# An antibody against the helical face of an HMA domain

Our starting design was an antibody Fv, modeled with its heavy-chain loops lying across the helices of an HMA domain-containing protein from Pedobacter antarcticus and reaching a neighboring strand.

The target: MAPLENIETLSLPVLGMTCAACAGSVESIIGSQPGVNKAEVNYATQSVKILFRPDQVQPTTFQKAVQSIGYDLILDTESGKEKQSP

The starting design: VH: QVQLVQSGAEVKKPGSSVKVSCKASGGSFRYALFSWVRQAPGQGLEWMGWITTYRGYINYAQKFQGRVIITADESSNTAYMELNSLKSEDTAVYYCAKLTFIADDDDDGRFFVALGIWGQGTMVTVSS VL: DIVLTQTPLSLPVSLGDQASISCRSSQSFLDSDGNANLHWYLQKPGQSPKLLIYKYPYRASGVPDRFSGSGSGTDFTLKISRVEAEDLGVYFCSQALDVLPFTFGAGTKLELK

Modelled complex:
Amino acid sequence: MAPLENIETLSLPVLGMTCAACAGSVESIIGSQPGVNKAEVNYATQSVKILFRPDQVQPTTFQKAVQSIGYDLILDTESGKEKQSP
Amino acid sequence: QVQLVQSGAEVKKPGSSVKVSCKASGGSFRYALFSWVRQAPGQGLEWMGWITTYRGYINYAQKFQGRVIITADESSNTAYMELNSLKSEDTAVYYCAKLTFIADDDDDGRFFVALGIWGQGTMVTVSS
Amino acid sequence: DIVLTQTPLSLPVSLGDQASISCRSSQSFLDSDGNANLHWYLQKPGQSPKLLIYKYPYRASGVPDRFSGSGSGTDFTLKISRVEAEDLGVYFCSQALDVLPFTFGAGTKLELK
Repeated sequence: MAPLENIETLSLPVLGMTCAACAGSVESIIGSQPGVNKAEVNYATQSVKILFRPDQVQPTTFQKAVQSIGYDLILDTESGKEKQSP
Repeated sequence: QVQLVQSGAEVKKPGSSVKVSCKASGGSFRYALFSWVRQAPGQGLEWMGWITTYRGYINYAQKFQGRVIITADESSNTAYMELNSLKSEDTAVYYCAKLTFIADDDDDGRFFVALGIWGQGTMVTVSS
Repeated sequence: DIVLTQTPLSLPVSLGDQASISCRSSQSFLDSDGNANLHWYLQKPGQSPKLLIYKYPYRASGVPDRFSGSGSGTDFTLKISRVEAEDLGVYFCSQALDVLPFTFGAGTKLELK
């Protein structure tokens, strides 16, 4: 894999997931967005870790995508925000 | 342009099993969701279950729980559906379909999901 | 479980006619904005279903202007103002809120008289 210079990492709460299969749908809808390198849901903590290119996609896109399948993604958390360049 | 190509028609005897393949091309397989839907002759569409390709999350329709096995293989970009203990009423066309994320082109910023891409179907005939 | 009931099951038309296809849900599934993730599929003879995207209350990009819809929380209608030959086939309504489970109506066959 070629080096990636401008990748951000977020870990955000997901509301409304009531089953482990729901985690898969959230991963799919976020991970399929252009500019996302990885999306992985932790069902035990009810959160998603997203590695993405901020010049290609914004967190509001993730929120809208998750909302479109009946869940919610909380963008405004004091502990969940993280910016990282690998 | 994503395409889904399914395996060919099969004729099966009651009590046997069938495994239908669905090979995806032209799109990303890693974060896909594939659904299986069947259609008996002259009848409507019946959802069987779905699988996500990332980590293999699965949801089966209650009617098929215990008889259907849905799998996916990222190395071959192929999803599979196996239906066991076949009966004559399982005679149907079996479709794979991929969930698509569709942006609303109005300026309201909404998105929705649908089964936007379908395979050509696989006829499975169960007869004595 | 959401049950989708379509009427009529068969709709004979002449080309150029107005057509109206109904889909009724056993439960309301409007989101907080009053939208429903309800879609219509068209299956032409000998073909797989194809998504004819109509998201209540909006018509999505790529749907011809002759298609329109209306509805309340449980009742949805797809209208075709002037039926063309390419519109013939079986129409299925479907809902996908939560993607679990996908629900289809029994279908409405739009066919020539």

All the structures and binding outcomes here were computed, and none was measured. Residues are numbered sequentially along each chain, without an antibody numbering scheme.

Heavy-chain CDR-H1 and CDR-H2 covered the target's helix from Ala20 to Ser32 and its strand around Glu40. CDR-H3 rested against the target's Ile29, Lys64 and Ile69. A script chose the substitutions, and each mutant was compared with the working design, the best one so far.

## Along the helices

We begin with heavy-chain Leu33 to Gln, in CDR-H1, where the leucine lay against the target's Ser25. Following this substitution, the complex was predicted to be less stable. No reliable pose emerged, but a polar amide may suit this spot less than a hydrocarbon does.

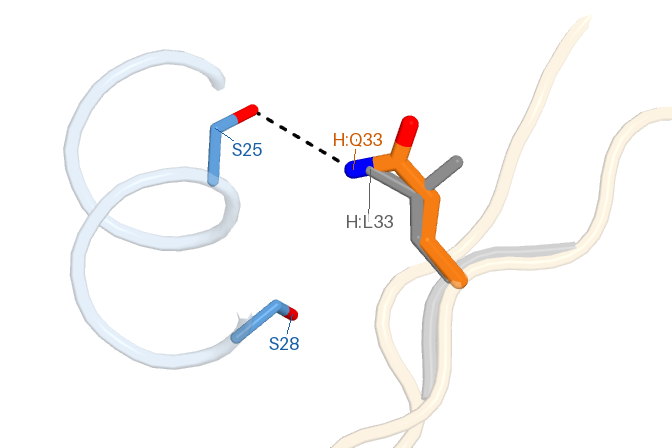
Heavy-chain Leu33 to Gln, with the old side chain gray, the new one orange, and the target's Ser25 and Ser28 blue. Dashes in these pictures mark polar contacts in a single prediction; a bond that most other predictions lack is treated as absent in the text.

Next came heavy-chain Tyr57 to Thr, in CDR-H2, where the ring covered the target's Ala20, Ala21, Ala23 and Gly24. Modeling suggested much looser binding. The mutant could not be placed with confidence; probably threonine was too small to cover so flat a patch.

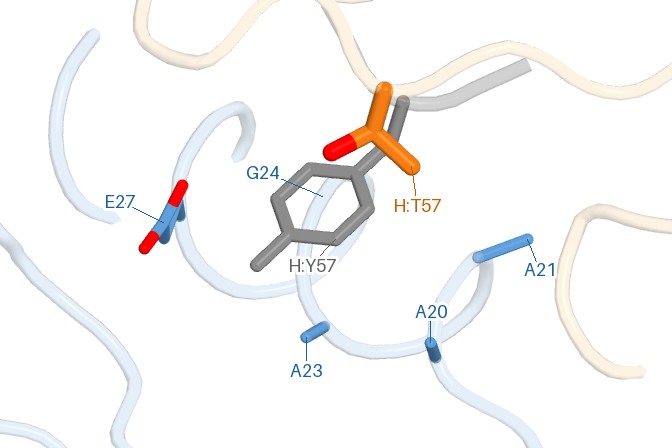
Heavy-chain Tyr57 to Thr, beside the target's Ala20, Ala21, Ala23 and Gly24.

One mutant combined heavy-chain Arg30 to Gln, heavy-chain Thr52 to Ser and light-chain Leu97 to Met. On the target, the arginine grazed Asn37 and Lys38, the threonine sat on Gly24, and the leucine brushed Gly70. The calculation suggested far poorer binding. Losing threonine's methyl group may have mattered, but without a dependable pose we cannot apportion the blame.

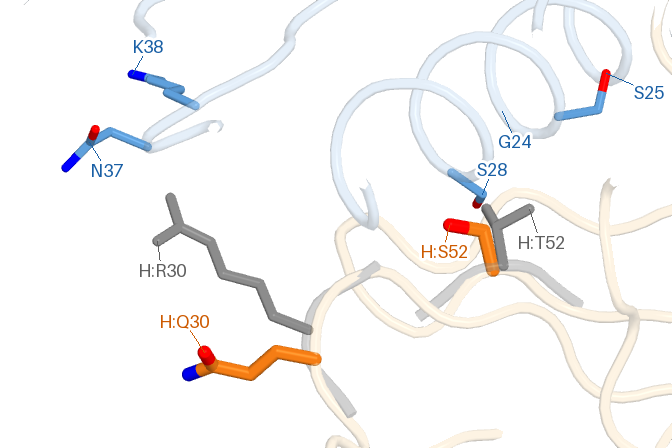
Heavy-chain Thr52 to Ser and Arg30 to Gln, laid onto the earlier pose near the target's Gly24, Asn37 and Lys38.

Now take heavy-chain Val113 to Ile, in CDR-H3, where the valine met the target's Ile69. This substitution decreased the predicted affinity. The pose was uncertain, so contacts offer no explanation.

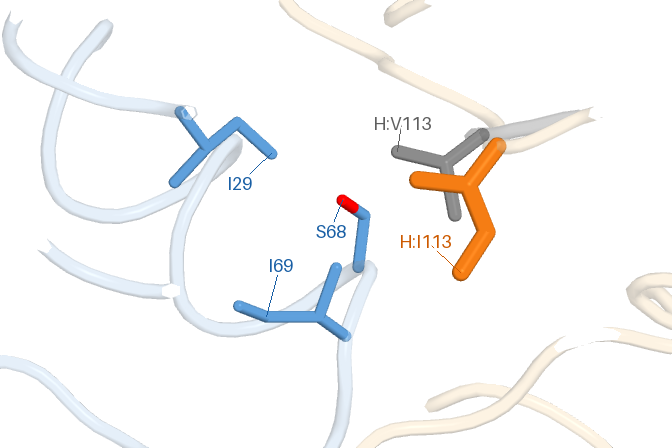
Heavy-chain Val113 to Ile, near the target's Ile29, Ser68 and Ile69.

Heavy-chain Tyr31 to Ser came with heavy-chain Phe101 to Asn and light-chain Leu100 to Ile. The tyrosine lay along the target's helix from Glu27 to Ser32 and hydrogen-bonded to its Ala39 backbone. The phenylalanine touched the target's Ile29, and the leucine had no steady partner. The predicted outcome for binding was a decline. No clear pose remained, though removing two aromatic rings plausibly cost packing.

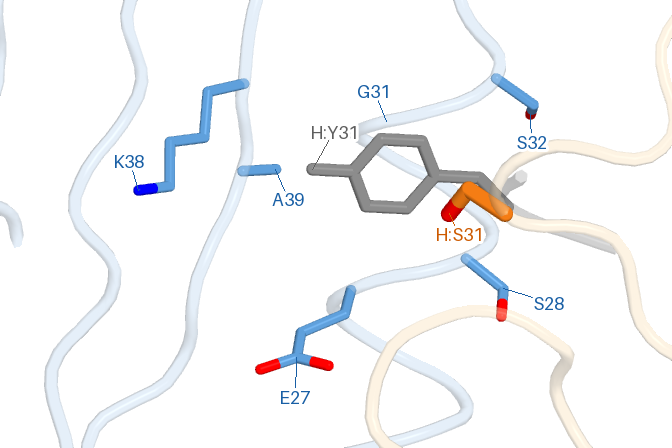
Heavy-chain Tyr31 to Ser, laid onto the earlier pose by the target's Glu27, Ser28, Gly31, Ser32 and Ala39.

Heavy-chain Ala32 to Thr altered a CDR-H1 residue that only just reached the target's Ser28. Afterward, the computed complex was less stable. There was no trustworthy pose; perhaps the branched side chain disturbed the loop. Our working design was still the starting one.

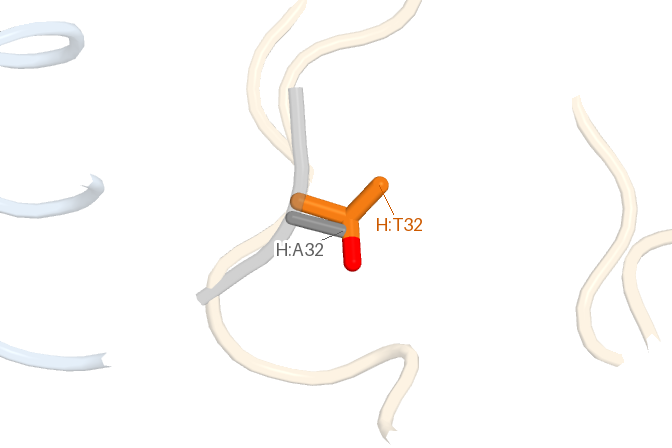
Heavy-chain Ala32 to Thr, with no target residue close enough to be drawn.

## The two flanks, by the target's Tyr71 and Glu40

Let us cross to CDR-L3 and light-chain Asp98 to Lys. The aspartate skimmed the target's Ile69 and Tyr71. The modeled complex suggested tighter binding, and this became the working design.

The lysine lay against the target's Gly70 and Tyr71 and made a backbone-to-backbone hydrogen bond with its Ile69. Light-chain Asn37 gained a hydrogen bond to the target's Ser68 backbone, although CDR-H2 lost contacts with the target's Glu40 and Ala21. No salt bridge to the lysine appeared, so the benefit may have come from packing and backbone fit.

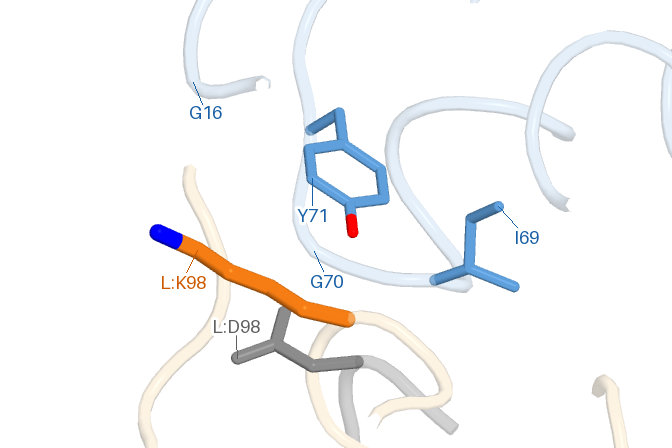
Light-chain Asp98 to Lys, beside the target's Ile69, Gly70 and Tyr71.

On the other flank was heavy-chain Tyr54 to Arg. This CDR-H2 tyrosine rested on the target's Glu27 and Glu40, hydrogen-bonding to the latter. The prediction was far poorer binding. No convincing pose was found, which suggests that a complementary charge could not replace the ring's fit.

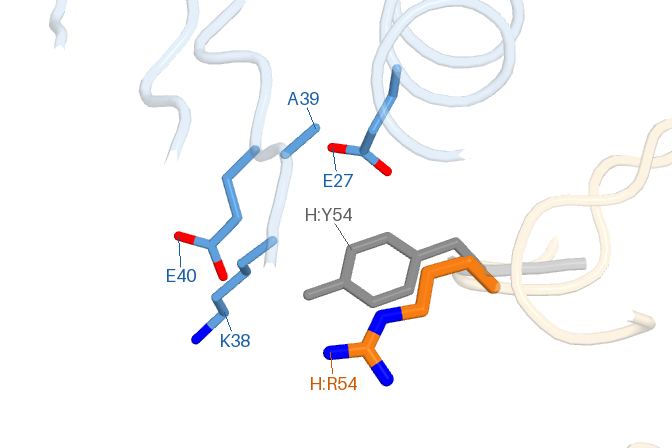
Heavy-chain Tyr54 to Arg, near the target's Glu27, Lys38 and Glu40.

Then came heavy-chain Arg110 to Ala and Phe111 to Asn, in CDR-H3, with light-chain Asp33 to Leu, in CDR-L1. The phenylalanine by now only grazed the target's Lys64 and Ser68, and the other two had no lasting contact. Together, these substitutions greatly increased the predicted affinity, and all were carried forward.

The new leucine settled against the target's Gln67. Light-chain Ser32 gained packing and a backbone hydrogen bond there too, while light-chain Asp31 met the target's Ser68. Contacts at the two heavy-chain positions were unchanged. A better-seated CDR-L1 is a reasonable inference, but no substitution was tested alone.

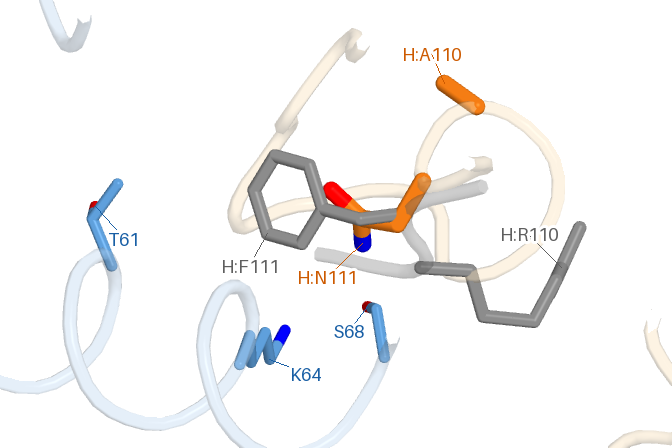
Heavy-chain Phe111 to Asn and Arg110 to Ala, with the target's Thr61, Lys64 and Ser68.

Consider next heavy-chain Arg55 to Glu, Ile58 to Thr and Asp108 to Tyr. On the target, the arginine formed salt bridges with Glu27 and Glu40 and hydrogen-bonded to the Val41 backbone, the isoleucine brushed Ala21, and the aspartate paired with Lys64. The result was a steep decline in predicted binding. The pose was unresolved, but losing those charge pairs and placing an acid among acids probably hurt.

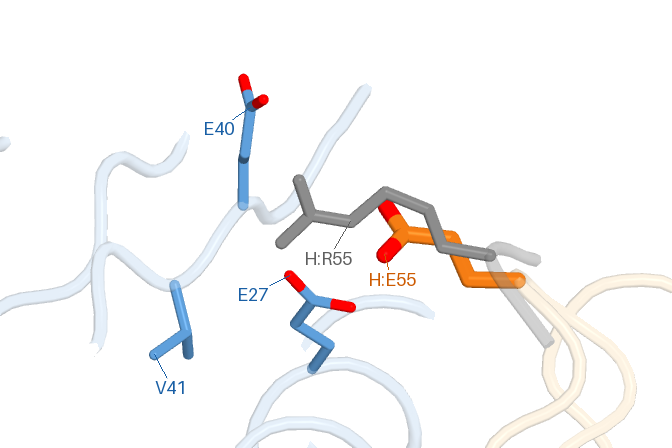
Heavy-chain Arg55 to Glu, by the target's Glu27, Glu40 and Val41.

## Where helix meets strand

Heavy-chain Tyr54 to Phe and Tyr57 to Phe arrived with light-chain Leu97 to Phe. On the target, the first tyrosine held Glu27 and Glu40, the second covered Ala20, Ala23 and Gly24, and the leucine skimmed Ile69 and Gly70. The model suggested looser binding.

Heavy-chain Phe54 lost the target's Glu40, hydrogen bond included, and heavy-chain Phe57 lost its Ala23. Light-chain Phe97 met the target's Gly70, but CDR-L1 gave up contacts with Gln67 and Ser68. The missing hydroxyls and the altered light-chain contacts could each have contributed.

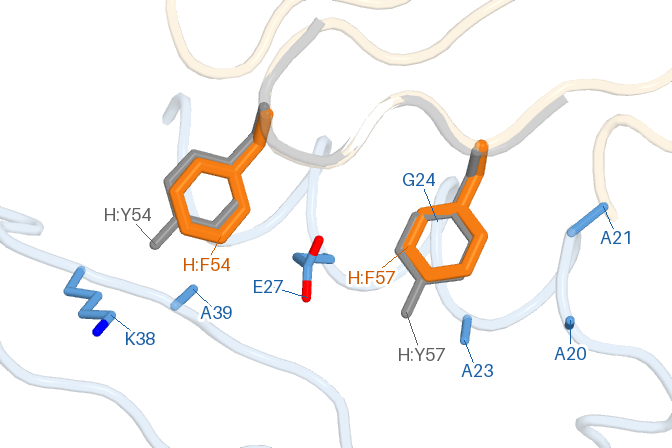
Heavy-chain Tyr57 to Phe and Tyr54 to Phe, near the target's Ala20, Ala23, Gly24 and Glu27.

With heavy-chain Leu33 to Ile we return to CDR-H1, where the leucine no longer had a steady contact. The complex was predicted to be more stable, and the substitution joined the working design. The isoleucine pressed against the target's Ser28, and light-chain Val99 gained contact with its Ala21. Recalling the glutamine, we can infer that both nonpolar character and shape mattered here.

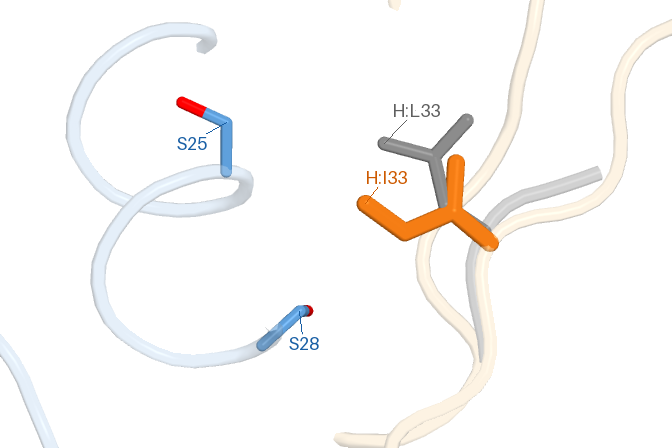
Heavy-chain Leu33 to Ile, beside the target's Ser25 and Ser28.

Heavy-chain Tyr54 to Arg was then tried in this new background, where the tyrosine still held the target's Glu27 and Glu40. The modeled complex pointed to looser binding. The arginine scarcely reached that Glu27, and heavy-chain Tyr57 slipped off the target's Ala23. A flexible side chain apparently could not reproduce the ring's packing and hydrogen bond.

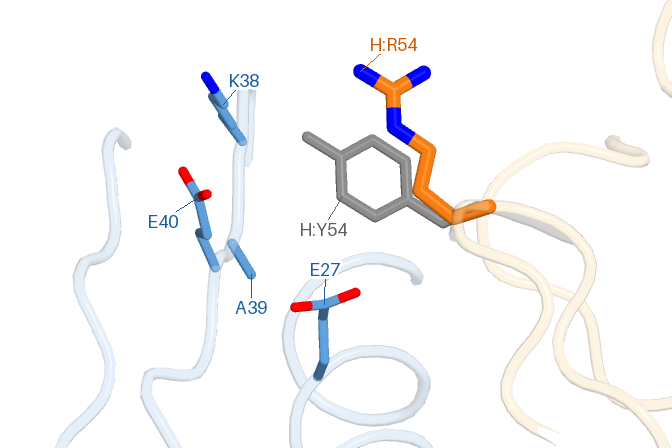
Heavy-chain Tyr54 to Arg, with the target's Glu27, Lys38, Ala39 and Glu40.

Heavy-chain Tyr31 to Arg replaced the ring that lay on the target's Glu27, Ser28, Gly31 and Ser32 and bonded to its Ala39 backbone. The calculation indicated far poorer binding. No pose was reliable, but, as with serine here, losing a broad, flat surface is a plausible cause.

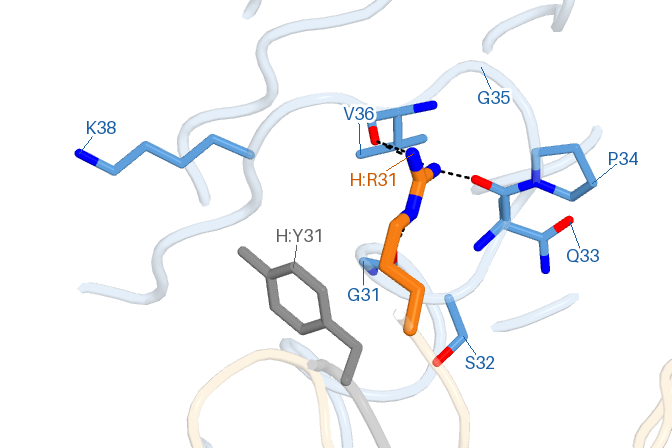
Heavy-chain Tyr31 to Arg, near the target's Gly31, Ser32, Gln33 and Lys38.

Another mutant joined heavy-chain Tyr54 to Arg and Val113 to Ile with light-chain Val99 to Gly. On the target, the tyrosine touched Glu27 and Glu40 and the heavy-chain valine Ile69, while the light-chain valine covered Ala21 and Cys22 and bonded through its backbone to Tyr71. The combination decreased the predicted affinity.

Glycine kept the hydrogen bond but lost the packing, and arginine sat near the like charge of the target's Lys38. Either may have hurt, even though isoleucine added contact with the target's Ile29.

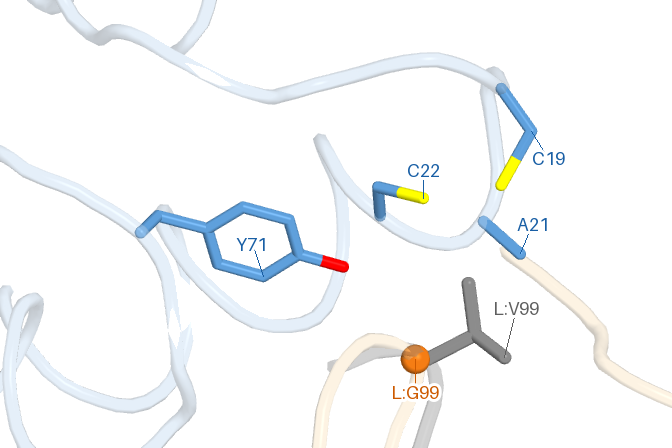
Light-chain Val99 to Gly, by the target's Cys19, Ala21, Cys22 and Tyr71.

Heavy-chain Tyr54 to Arg also came with heavy-chain Ser28 to Asn and light-chain Phe29 to Leu. Only the tyrosine had steady partners, again the target's Glu27 and Glu40. The computed outcome for binding was a large decline.

The asparagine grazed the target's Gly31 and Ser32, and this time the arginine formed a salt bridge with its Glu27. However, heavy-chain Arg30, Arg55 and Tyr57 lost contacts with the target's Asn37, Glu40 and Ala23, respectively. The new charge pair seemingly could not offset the wider losses.

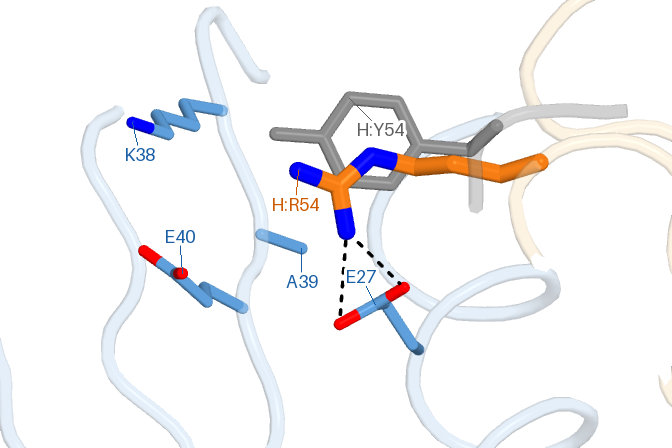
Heavy-chain Tyr54 to Arg, alongside the target's Glu27, Lys38 and Glu40.

## The whole interface

The best design carried heavy-chain Leu33 to Ile, Arg110 to Ala and Phe111 to Asn, with light-chain Asp33 to Leu and Asp98 to Lys. It was predicted to bind far better than the start, with a confidently modeled interface.

Its sequence: VH: QVQLVQSGAEVKKPGSSVKVSCKASGGSFRYAIFSWVRQAPGQGLEWMGWITTYRGYINYAQKFQGRVIITADESSNTAYMELNSLKSEDTAVYYCAKLTFIADDDDDGANFVALGIWGQGTMVTVSS VL: DIVLTQTPLSLPVSLGDQASISCRSSQSFLDSLGNANLHWYLQKPGQSPKLLIYKYPYRASGVPDRFSGSGSGTDFTLKISRVEAEDLGVYFCSQALKVLPFTFGAGTKLELK

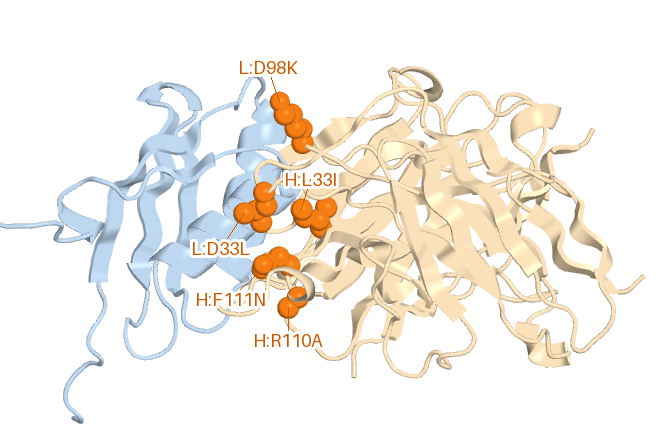
The final complex, with the target pale blue, the binder pale orange, and side chains that differ from the start as orange spheres.

So what does this target want? The predictions favor tyrosines at heavy-chain 31 and 57, spread over small helical residues, and at heavy-chain 54, bonded to the target's Glu40. They favor isoleucine at heavy-chain 33 and valine at heavy-chain 113. On evidence from a combined mutant, they also favor keeping heavy-chain Arg55 by the target's glutamates and heavy-chain Asp108 by its Lys64.

Along the target's Gln67 to Tyr71, they favor backbone hydrogen bonds and close packing, supplied here by light-chain Ser32, Leu33, Lys98 and Val99. They argue against shrinking the aromatic contacts, putting glutamine at heavy-chain 33, or trading a well-seated tyrosine for arginine, even beside an acidic patch.